# A nanobody interface with a bacterial CYTH domain

The binder, a nanobody, covers a surface of β-strands and short loops on a bacterial CYTH domain-containing protein. This surface is rich in glutamate and aspartate, interspersed with basic and nonpolar side chains.

Target sequence: MAVEIERKFLVVGDDWRDGAVPSRIRQAYLVRDPGRSVRVRDEDGRITLTIKGPGTDPQGRSRSEYEYELPAADADGLFALCEPGMIDKTRHRVDVAGRTWEVDEFHGRLAPLVLAEVELDDADADVVLPHWAGREVTGEPAYTNGALSRRA

Starting nanobody: EVQLVESGGGVVQPGGSLRLSCAASGFTFDDNNMHWVRQAPGKGPEWVSSISPDSGTILYADSVKGRFTISRDNSKNTLYLQMNSLRPEDTALYYCARTRYIRRPGRRSRYLLDYSSQGTLVTVSS

Backbone model:
């Protein structure tokens, strides 16, 4: 069973833009229950459904996750069924010391929030932090996508 | 086999224009996000622009906004980059790329770029 392991940071400065490859993301939730979420995401026209279960790690760094691609023609209809609280962000993918970091630049009501994430194969992996990686917010409830989707 | 072949590079004076083309084969072009990436001598790759399959989502690097226009012709499996008001800092080897999603069972797909091997050289100098 595959498990997502990641670390999350607030971002300082904008040097992360050099060499980054962006994608535009809009996403919203059909379900935001404790221990289970169902999310619709449009990333550059690719539509996915993501189901996340409860955390599997005491520090909140890992959760079961299931992702399915959906027909692009269904995007508007699916978003119309979602709860209010659309997230609109640009995800910038940048390589740092052989690892891909995802720097999410939030738009609209969440602006000017910028969060960086790095996926790991191992929770104990050593990670070279770029200078623009600020305070680590891994596992902080306020910075989950679910919490951000509800932020006014 | 996937092939991406760029053309249209050359030498141009500052303020000039060039139009790059990328001929694609070996995959369903109409289903793929396409990108231009450039690499200046001695530097790492720099993303320039992206376009969705239906051209409904288009993104530009800040350094090229207002000067470059990405487009595609799905009937010809061809990606284009119209470069206007060229500057010396636009000098680079220009590559096209497609988005590749790597399916991981029970996990989210990974988003990667699949680059051409050659590129087309653009030199902006007086």
């Amino acid at each position: 069973m595959a498990v997502e392991i990641e670390r999350k940071f607030l971002v300082v400065g904008d040097d992360w833009r050099d060499g980054a490859v962006p994608s535009r993301i809009r996403q919203a939730y059909l379900v935001r229950d404790p221990g289970r979420s169902v999310r619709v995401r449009d990333e550059d026209g690719r539509i996915t459904l993501t189901i996340k279960g409860p955390g599997t790690d005491p520090q909140g760094r890992s959760r079961s996750e299931y992702e399915y691609e959906l027909p692009a023609a269904d995007a508007d209809g699916l978003f119309a069924l979602c709860e209010p609280g659309m997230i609109d962000k640009t995800r910038h993918r940048v390589d740092v010391a052989g690892r891909t970091w995802e720097v999410d630049e939030f738009h609209g009501r969440l602006a000017p929030l910028v969060l960086a994430e790095v996926e790991l194969d191992d929770a104990d992996a050593d990670v070279v932090l770029p200078h623009w990686a600020g305070r680590e917010v891994t596992g902080e409830p306020a910075y989950t996508n679910g919490a951000l989707s509800r932020r006014a | 086999e996937v092939q991406l072949v760029e053309s249209g590079g050359g030498v141009v004076q500052p303020g000039g224009s060039l139009r790059l083309s990328c001929a694609a084969s070996g995959f369903t072009f109409d289903d793929n996000n396409m990108h231009w990436v450039r690499q200046a001598p001695g530097k790492g790759p720099e993303w320039v622009s992206s376009i969705s399959p239906d051209s409904g989502t288009i993104l530009y690097a800040d350094s090229v906004k207002g000067r470059f226009t990405i487009s595609r012709d799905n009937s010809k499996n061809t990606l284009y980059l119209q470069m206007n008001s060229l500057r010396p800092e636009d000098t680079a080897l220009y590559y096209c790329a497609r988005t590749r999603y790597i399916r991981r069972p029970g996990r989210r797909s990974r988003y990667l770029l699949d680059y051409s091997s050659q590129g087309t050289l653009v030199t902006v100098s007086s």

Nothing here is measured in a laboratory: structures and effects alike are computed predictions. Each mutant is made from, and compared with, the parent sequence, meaning the best design at that point. Substitutions are always in the binder, and numbering is sequential along each chain rather than following an antibody scheme.

## The CDR3 loop

The predicted effect of R108N with S109Y is to weaken binding greatly. In the parent sequence, R108 forms salt bridges with target E4 and E6, while S109 hydrogen-bonds to target R46 and, through the backbone, E67. The mutant has no reliable pose. Lost charge or added bulk could each be responsible.

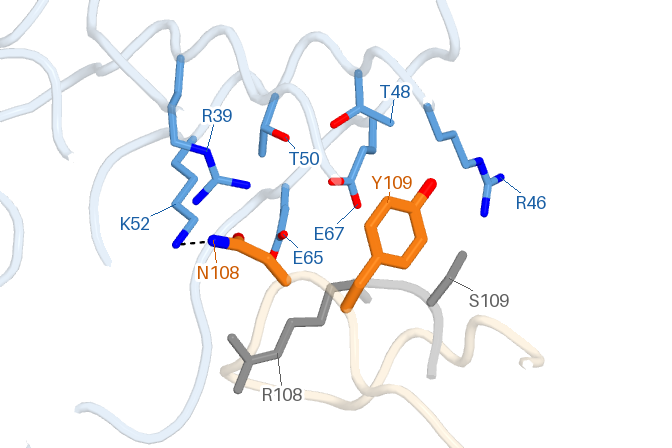
R108N and S109Y near target R46, E65 and E67, with old side chains gray, new ones orange and target residues blue. Throughout, dashed lines are the polar contacts of just the one model drawn; a bond that most other predictions lack is treated as absent in the text.

If the binder undergoes R107D and Y111E, its complex is expected to form far less readily. R107 originally pairs with target E119, and Y111 rests against target E43 and R93. The mutant cannot be placed with confidence, plausibly because the acidic surface repels the new carboxylates.

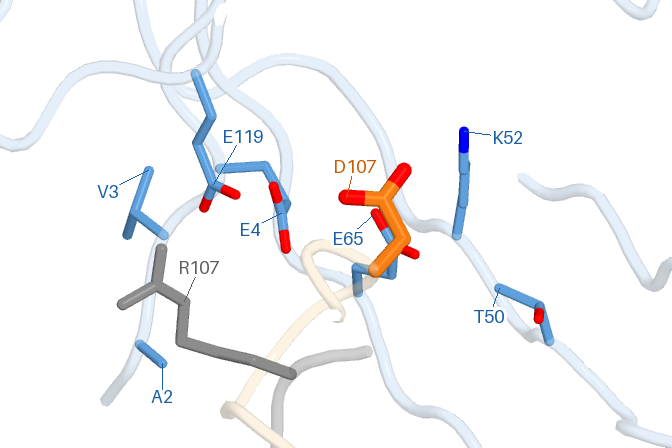
R107D superimposed near target A2, E4 and E119.

Compared with the parent sequence, the Y101L/S109R mutant is predicted to bind far worse. Both original residues engage target R46, Y101 by packing and S109 by hydrogen bonding. No dependable pose emerges, but removing an aromatic ring and adding positive charge beside that arginine may both be unfavorable.

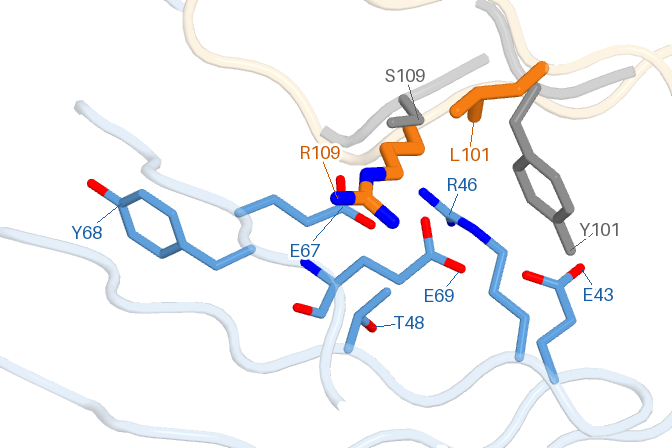
Y101L and S109R superimposed near target R46, E67 and E69.

R108P alone sharply weakens predicted binding. Proline cannot reproduce the arginine's salt bridges to target E4 and E6, and the binder's placement becomes uncertain. Position 108 therefore matters in itself, although proline may act by constraining the backbone as well as by removing charge.

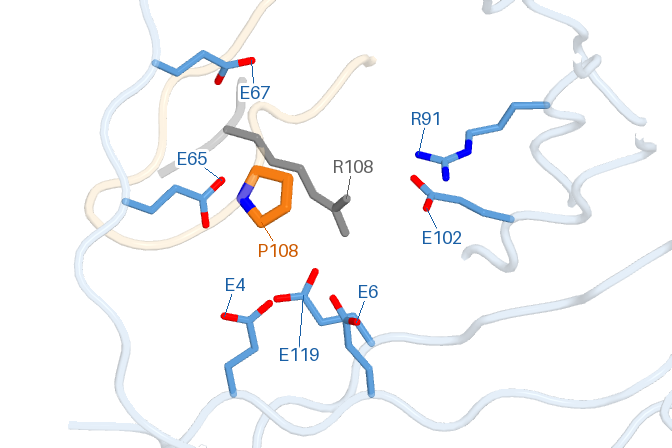
R108P near target E4, E6 and R91.

## CDR1, CDR2 and the framework

With D30S and P53L, the complex is expected to form more readily, and this mutant becomes the parent sequence. Position 30 has no persistent target contact before or after, while position 53 trades a glancing contact with target D44 for one with R46. The pose shifts: binder H35 meets target V21, binder P45 gains a backbone hydrogen bond with target G19, and binder S109 loses its backbone bond to target E67. The benefit may lie in this repositioning, and neither substitution can be credited alone.

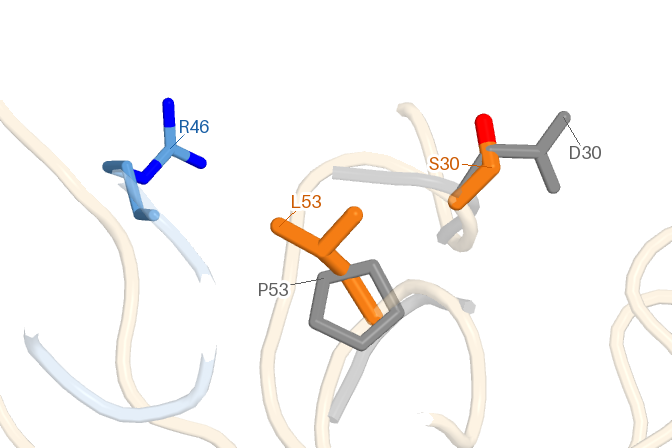
D30S and P53L superimposed, with target R46.

The computed effect of T57I with R110K is much weaker binding. I57 lies against target D44 as threonine does, but K110 loses the arginine's salt bridge to target E119. The binder also shifts, giving up its H35 and P45 contacts. Lysine may lack the necessary reach, though I57 could contribute.

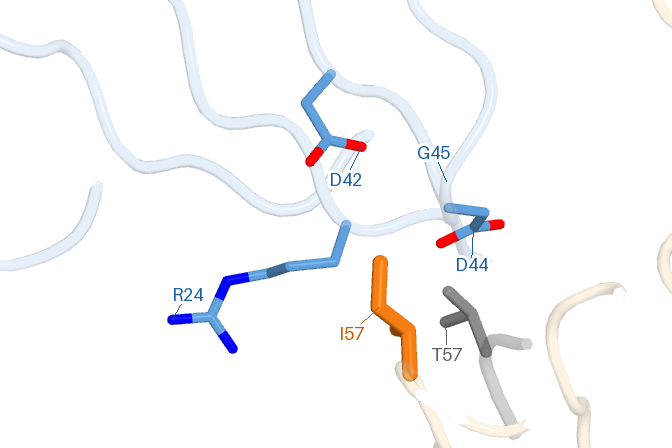
T57I near target R24, D44 and G45.

## The acidic strands and their surroundings

If the new parent sequence undergoes R108P, its complex is again expected to form far less readily. Here R108 makes salt bridges with target E4, E6 and E117, plus a backbone hydrogen bond to E4. Proline has neither a charge nor a backbone NH, which may explain why no credible pose results.

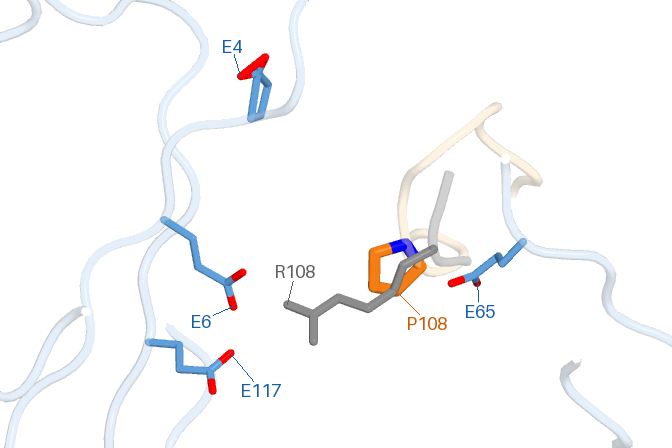
R108P near target E4, E6, E65 and E117.

Set against the parent sequence, R108Y/L113S is predicted to bind far worse, with no settled pose. Tyrosine cannot replace the salt bridges of R108. Serine offers little of the nonpolar surface that L113 presents to target V21 and V94, so either loss could matter.

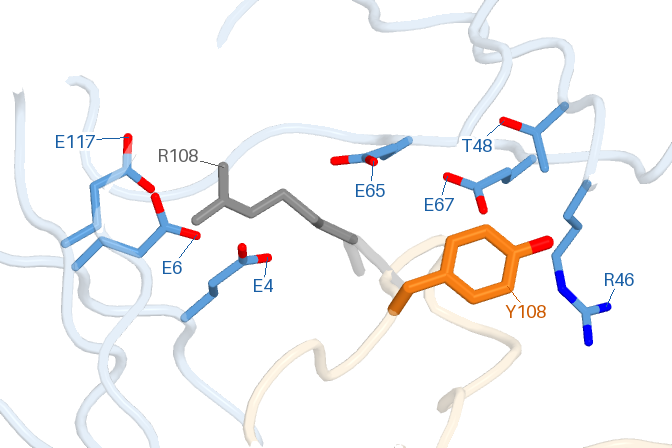
R108Y superimposed near target E4, E6, E65 and E117.

Together, D31I and L112V greatly weaken modelled binding. D31 only grazes target R46, as L112 does target T100, yet the mutant cannot be reliably positioned. These marginal contacts do not explain the result.

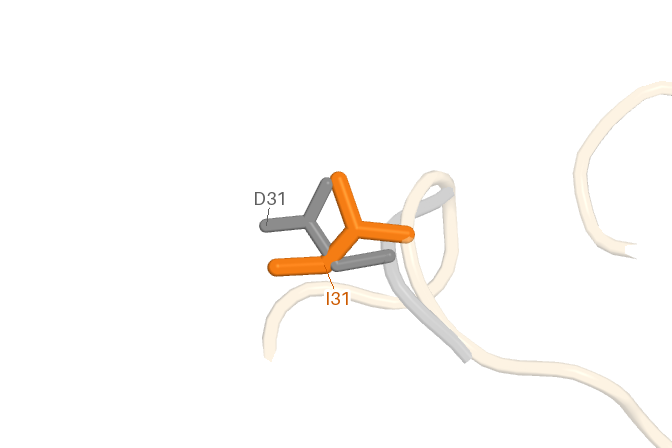
D31I superimposed, with no target residue close enough to draw.

With R107Q, the complex is expected to form much less readily. R107 makes a salt bridge with target E119, and the glutamine mutant yields no trustworthy pose. Because glutamine is polar but neutral and shorter, the arginine's charge or reach probably matters here.

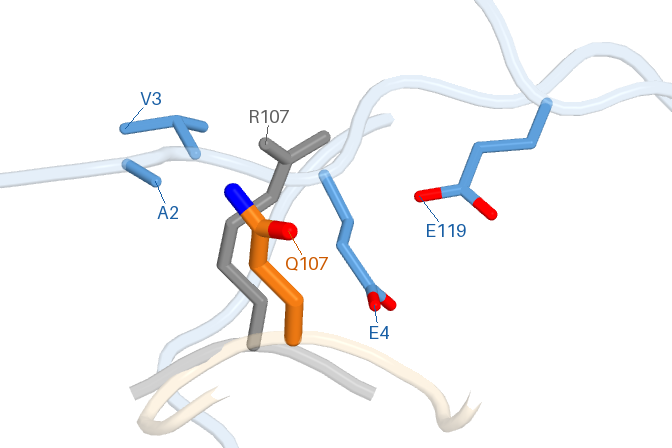
R107Q near target A2, E4 and E119.

The R108P/L112V mutant is computed to bind far worse than the parent sequence. P108 still touches target E4, but the salt bridges are gone, and V112 makes no lasting contact. The binder shifts and loses its H35 and P45 contacts. Since R108P is damaging alone, L112V need not be at fault.

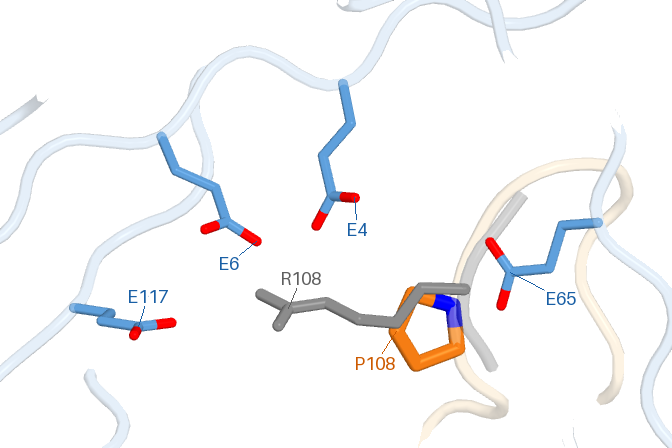
R108P beside target E4, E6, E65 and E117.

What R110N does to predicted binding is weaken it severely. R110 packs against target E119 and forms a salt bridge with it, which the short, neutral asparagine cannot do, and the pose becomes unreliable. Alongside the earlier lysine mutant, this suggests that arginine's shape may count as well as its charge.

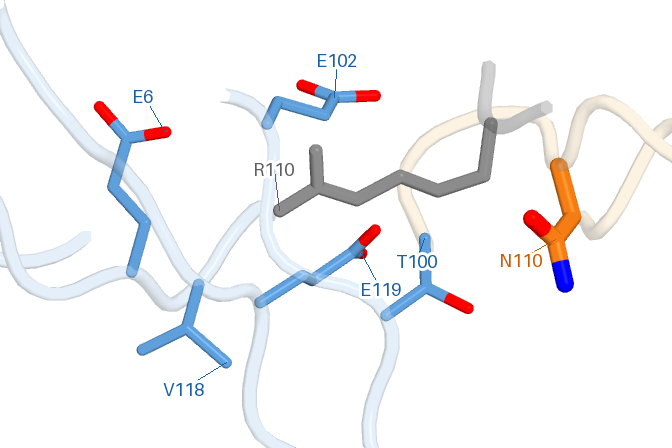
R110N near target E102, V118 and E119.

## The target's D44 loop and V21 patch

If the binder undergoes L53W, its complex is expected to form far more readily, and the mutant becomes the parent sequence. Whereas leucine only brushes target R46, tryptophan packs against it and hydrogen-bonds to the backbone of target D44. The indole's broad face and NH donor plausibly suit this spot. New hydrogen bonds also link binder D31 to target R46, through the backbone, and binder N33 to target D44. Binder Y101 switches its hydrogen bond from target E67 to E69, and binder S109 gives up one to E67.

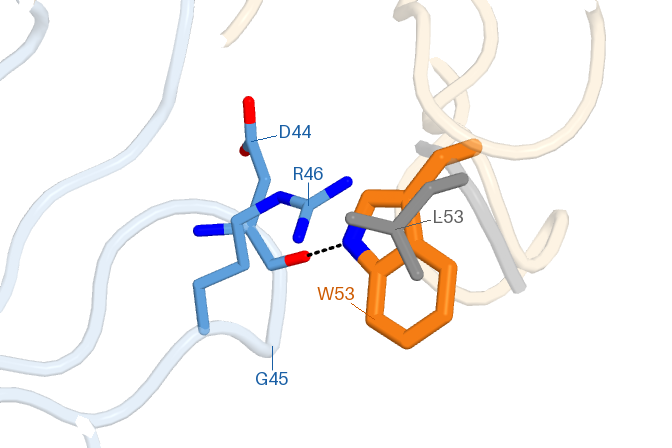
L53W near target D44, G45 and R46.

Relative to this parent sequence, R104K/L113I is predicted to bind far worse. K104 loses the arginine's salt bridges to target E4 and E119. I113 still meets target V21 but exchanges V94 for R93 and loses the backbone bond to T100. The pose shifts, breaking the hydrogen bond from binder W53 to target D44. Conserving charge and hydrophobicity is evidently insufficient for this pair.

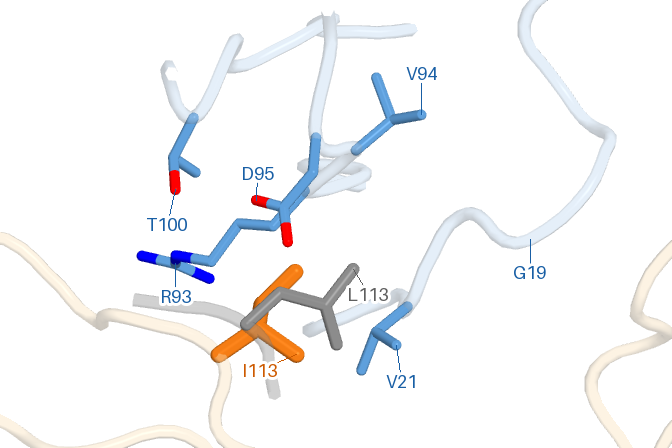
L113I near target V21, R93, V94 and T100.

S52H weakens modelled binding. Serine sits against target D44, whereas histidine scarcely reaches it. Binder D31, N33 and W53 lose their hydrogen bonds to target R46 or D44, and new bonds from binder T57 and S109 apparently do not compensate. The larger ring may disturb the fit of its neighbors.

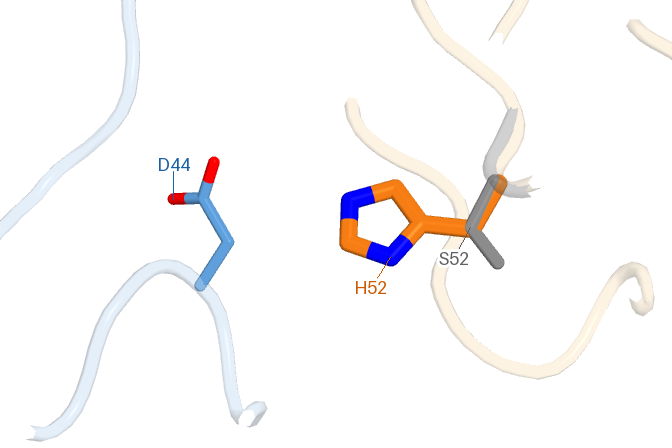
S52H superimposed beside target D44.

With N33V and T57K, the complex is expected to form less readily. Valine cannot keep the asparagine's hydrogen bond to target D44, and K57 lies against D44 without forming a salt bridge. Binder W53 and Y101 also lose hydrogen bonds, suggesting a loosened polar network, although the substitutions' effects cannot be separated.

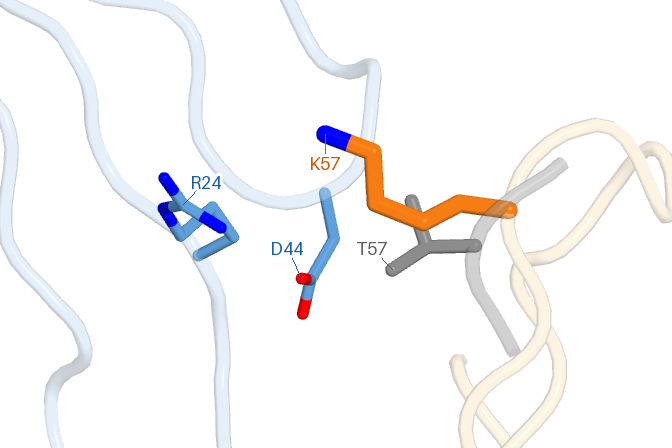
T57K near target R24 and D44.

The D54S/Y101L mutant is predicted to bind much worse than the parent sequence. Position 54 loses a faint contact with target D44. L101 still packs against target R46 but loses the tyrosine's packing and hydrogen bond with target E69. The pose shifts, giving binder W53 new contacts while N33, H35 and P45 lose theirs. The missing hydroxyl may contribute, but Y101L is not tested alone.

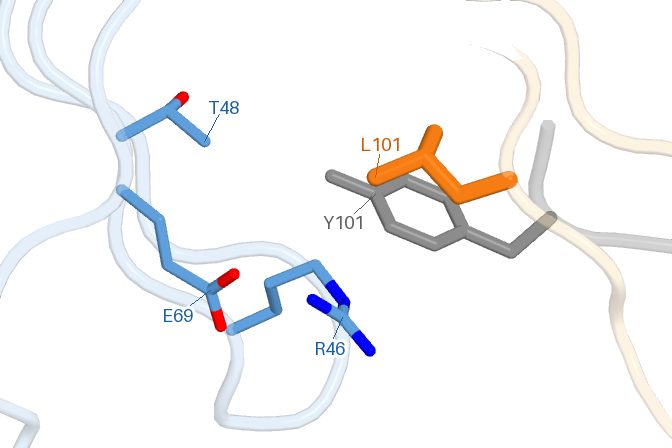
Y101L near target R46, T48 and E69.

The computed effect of D31G with T99Y is a large loss of binding, with no convincing pose. D31 has a backbone hydrogen bond with target R46, and T99 lightly touches target V21 and R93. Glycine may loosen CDR1, or tyrosine may crowd the interface.

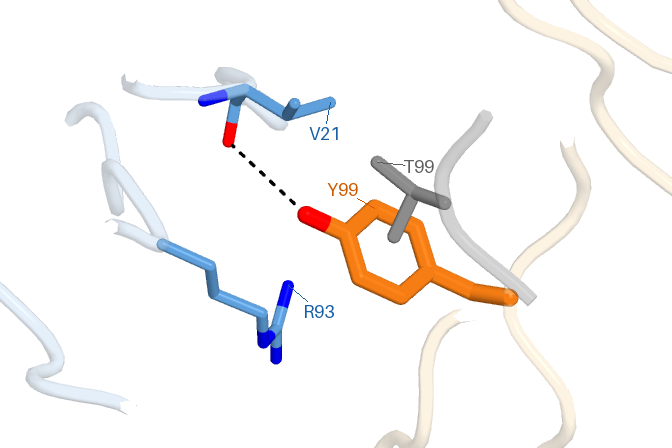
T99Y near target V21 and R93.

## The whole interface

The best design carries D30S and P53W, the latter reached through leucine. Its interface is confidently modelled, and it is predicted to bind far better than the starting nanobody.

Final sequence: EVQLVESGGGVVQPGGSLRLSCAASGFTFSDNNMHWVRQAPGKGPEWVSSISWDSGTILYADSVKGRFTISRDNSKNTLYLQMNSLRPEDTALYYCARTRYIRRPGRRSRYLLDYSSQGTLVTVSS

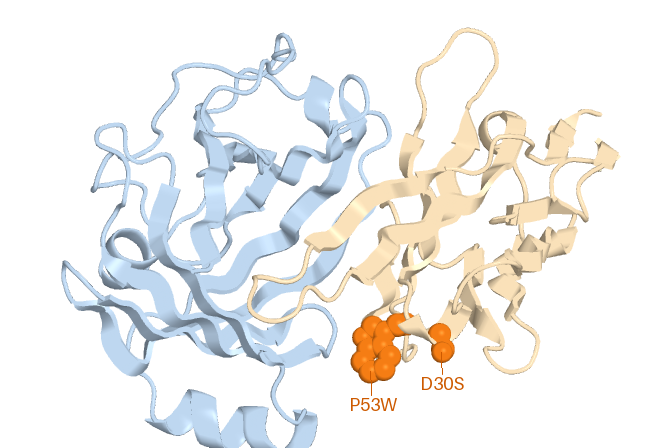
The final complex, with the target pale blue, the binder pale orange and side chains that differ from the start as orange spheres.

The predictions favor arginines at binder positions 104, 107, 108 and 110, facing target E4, E6, E65, E119 and D121. Single substitutions support this at 107, 108 and 110, while the evidence at 104 comes from a pair.

Around target D44 and R46, they favor tryptophan at binder position 53 and a small side chain at 52. Paired substitutions more tentatively support a hydrogen-bonding asparagine at 33, tyrosine at 101 against target R46 and E69, and leucine at 113 against target V21 and V94. Binder framework residues H35, P45, W47 and L59 extend the interface but remain untested.

The changes to avoid, by these predictions, are neutralizing or reversing the CDR3 charges, placing proline at 108 and adding bulk at 52. Lysine should not be assumed to stand in for arginine, nor lightly contacting positions to be free to vary.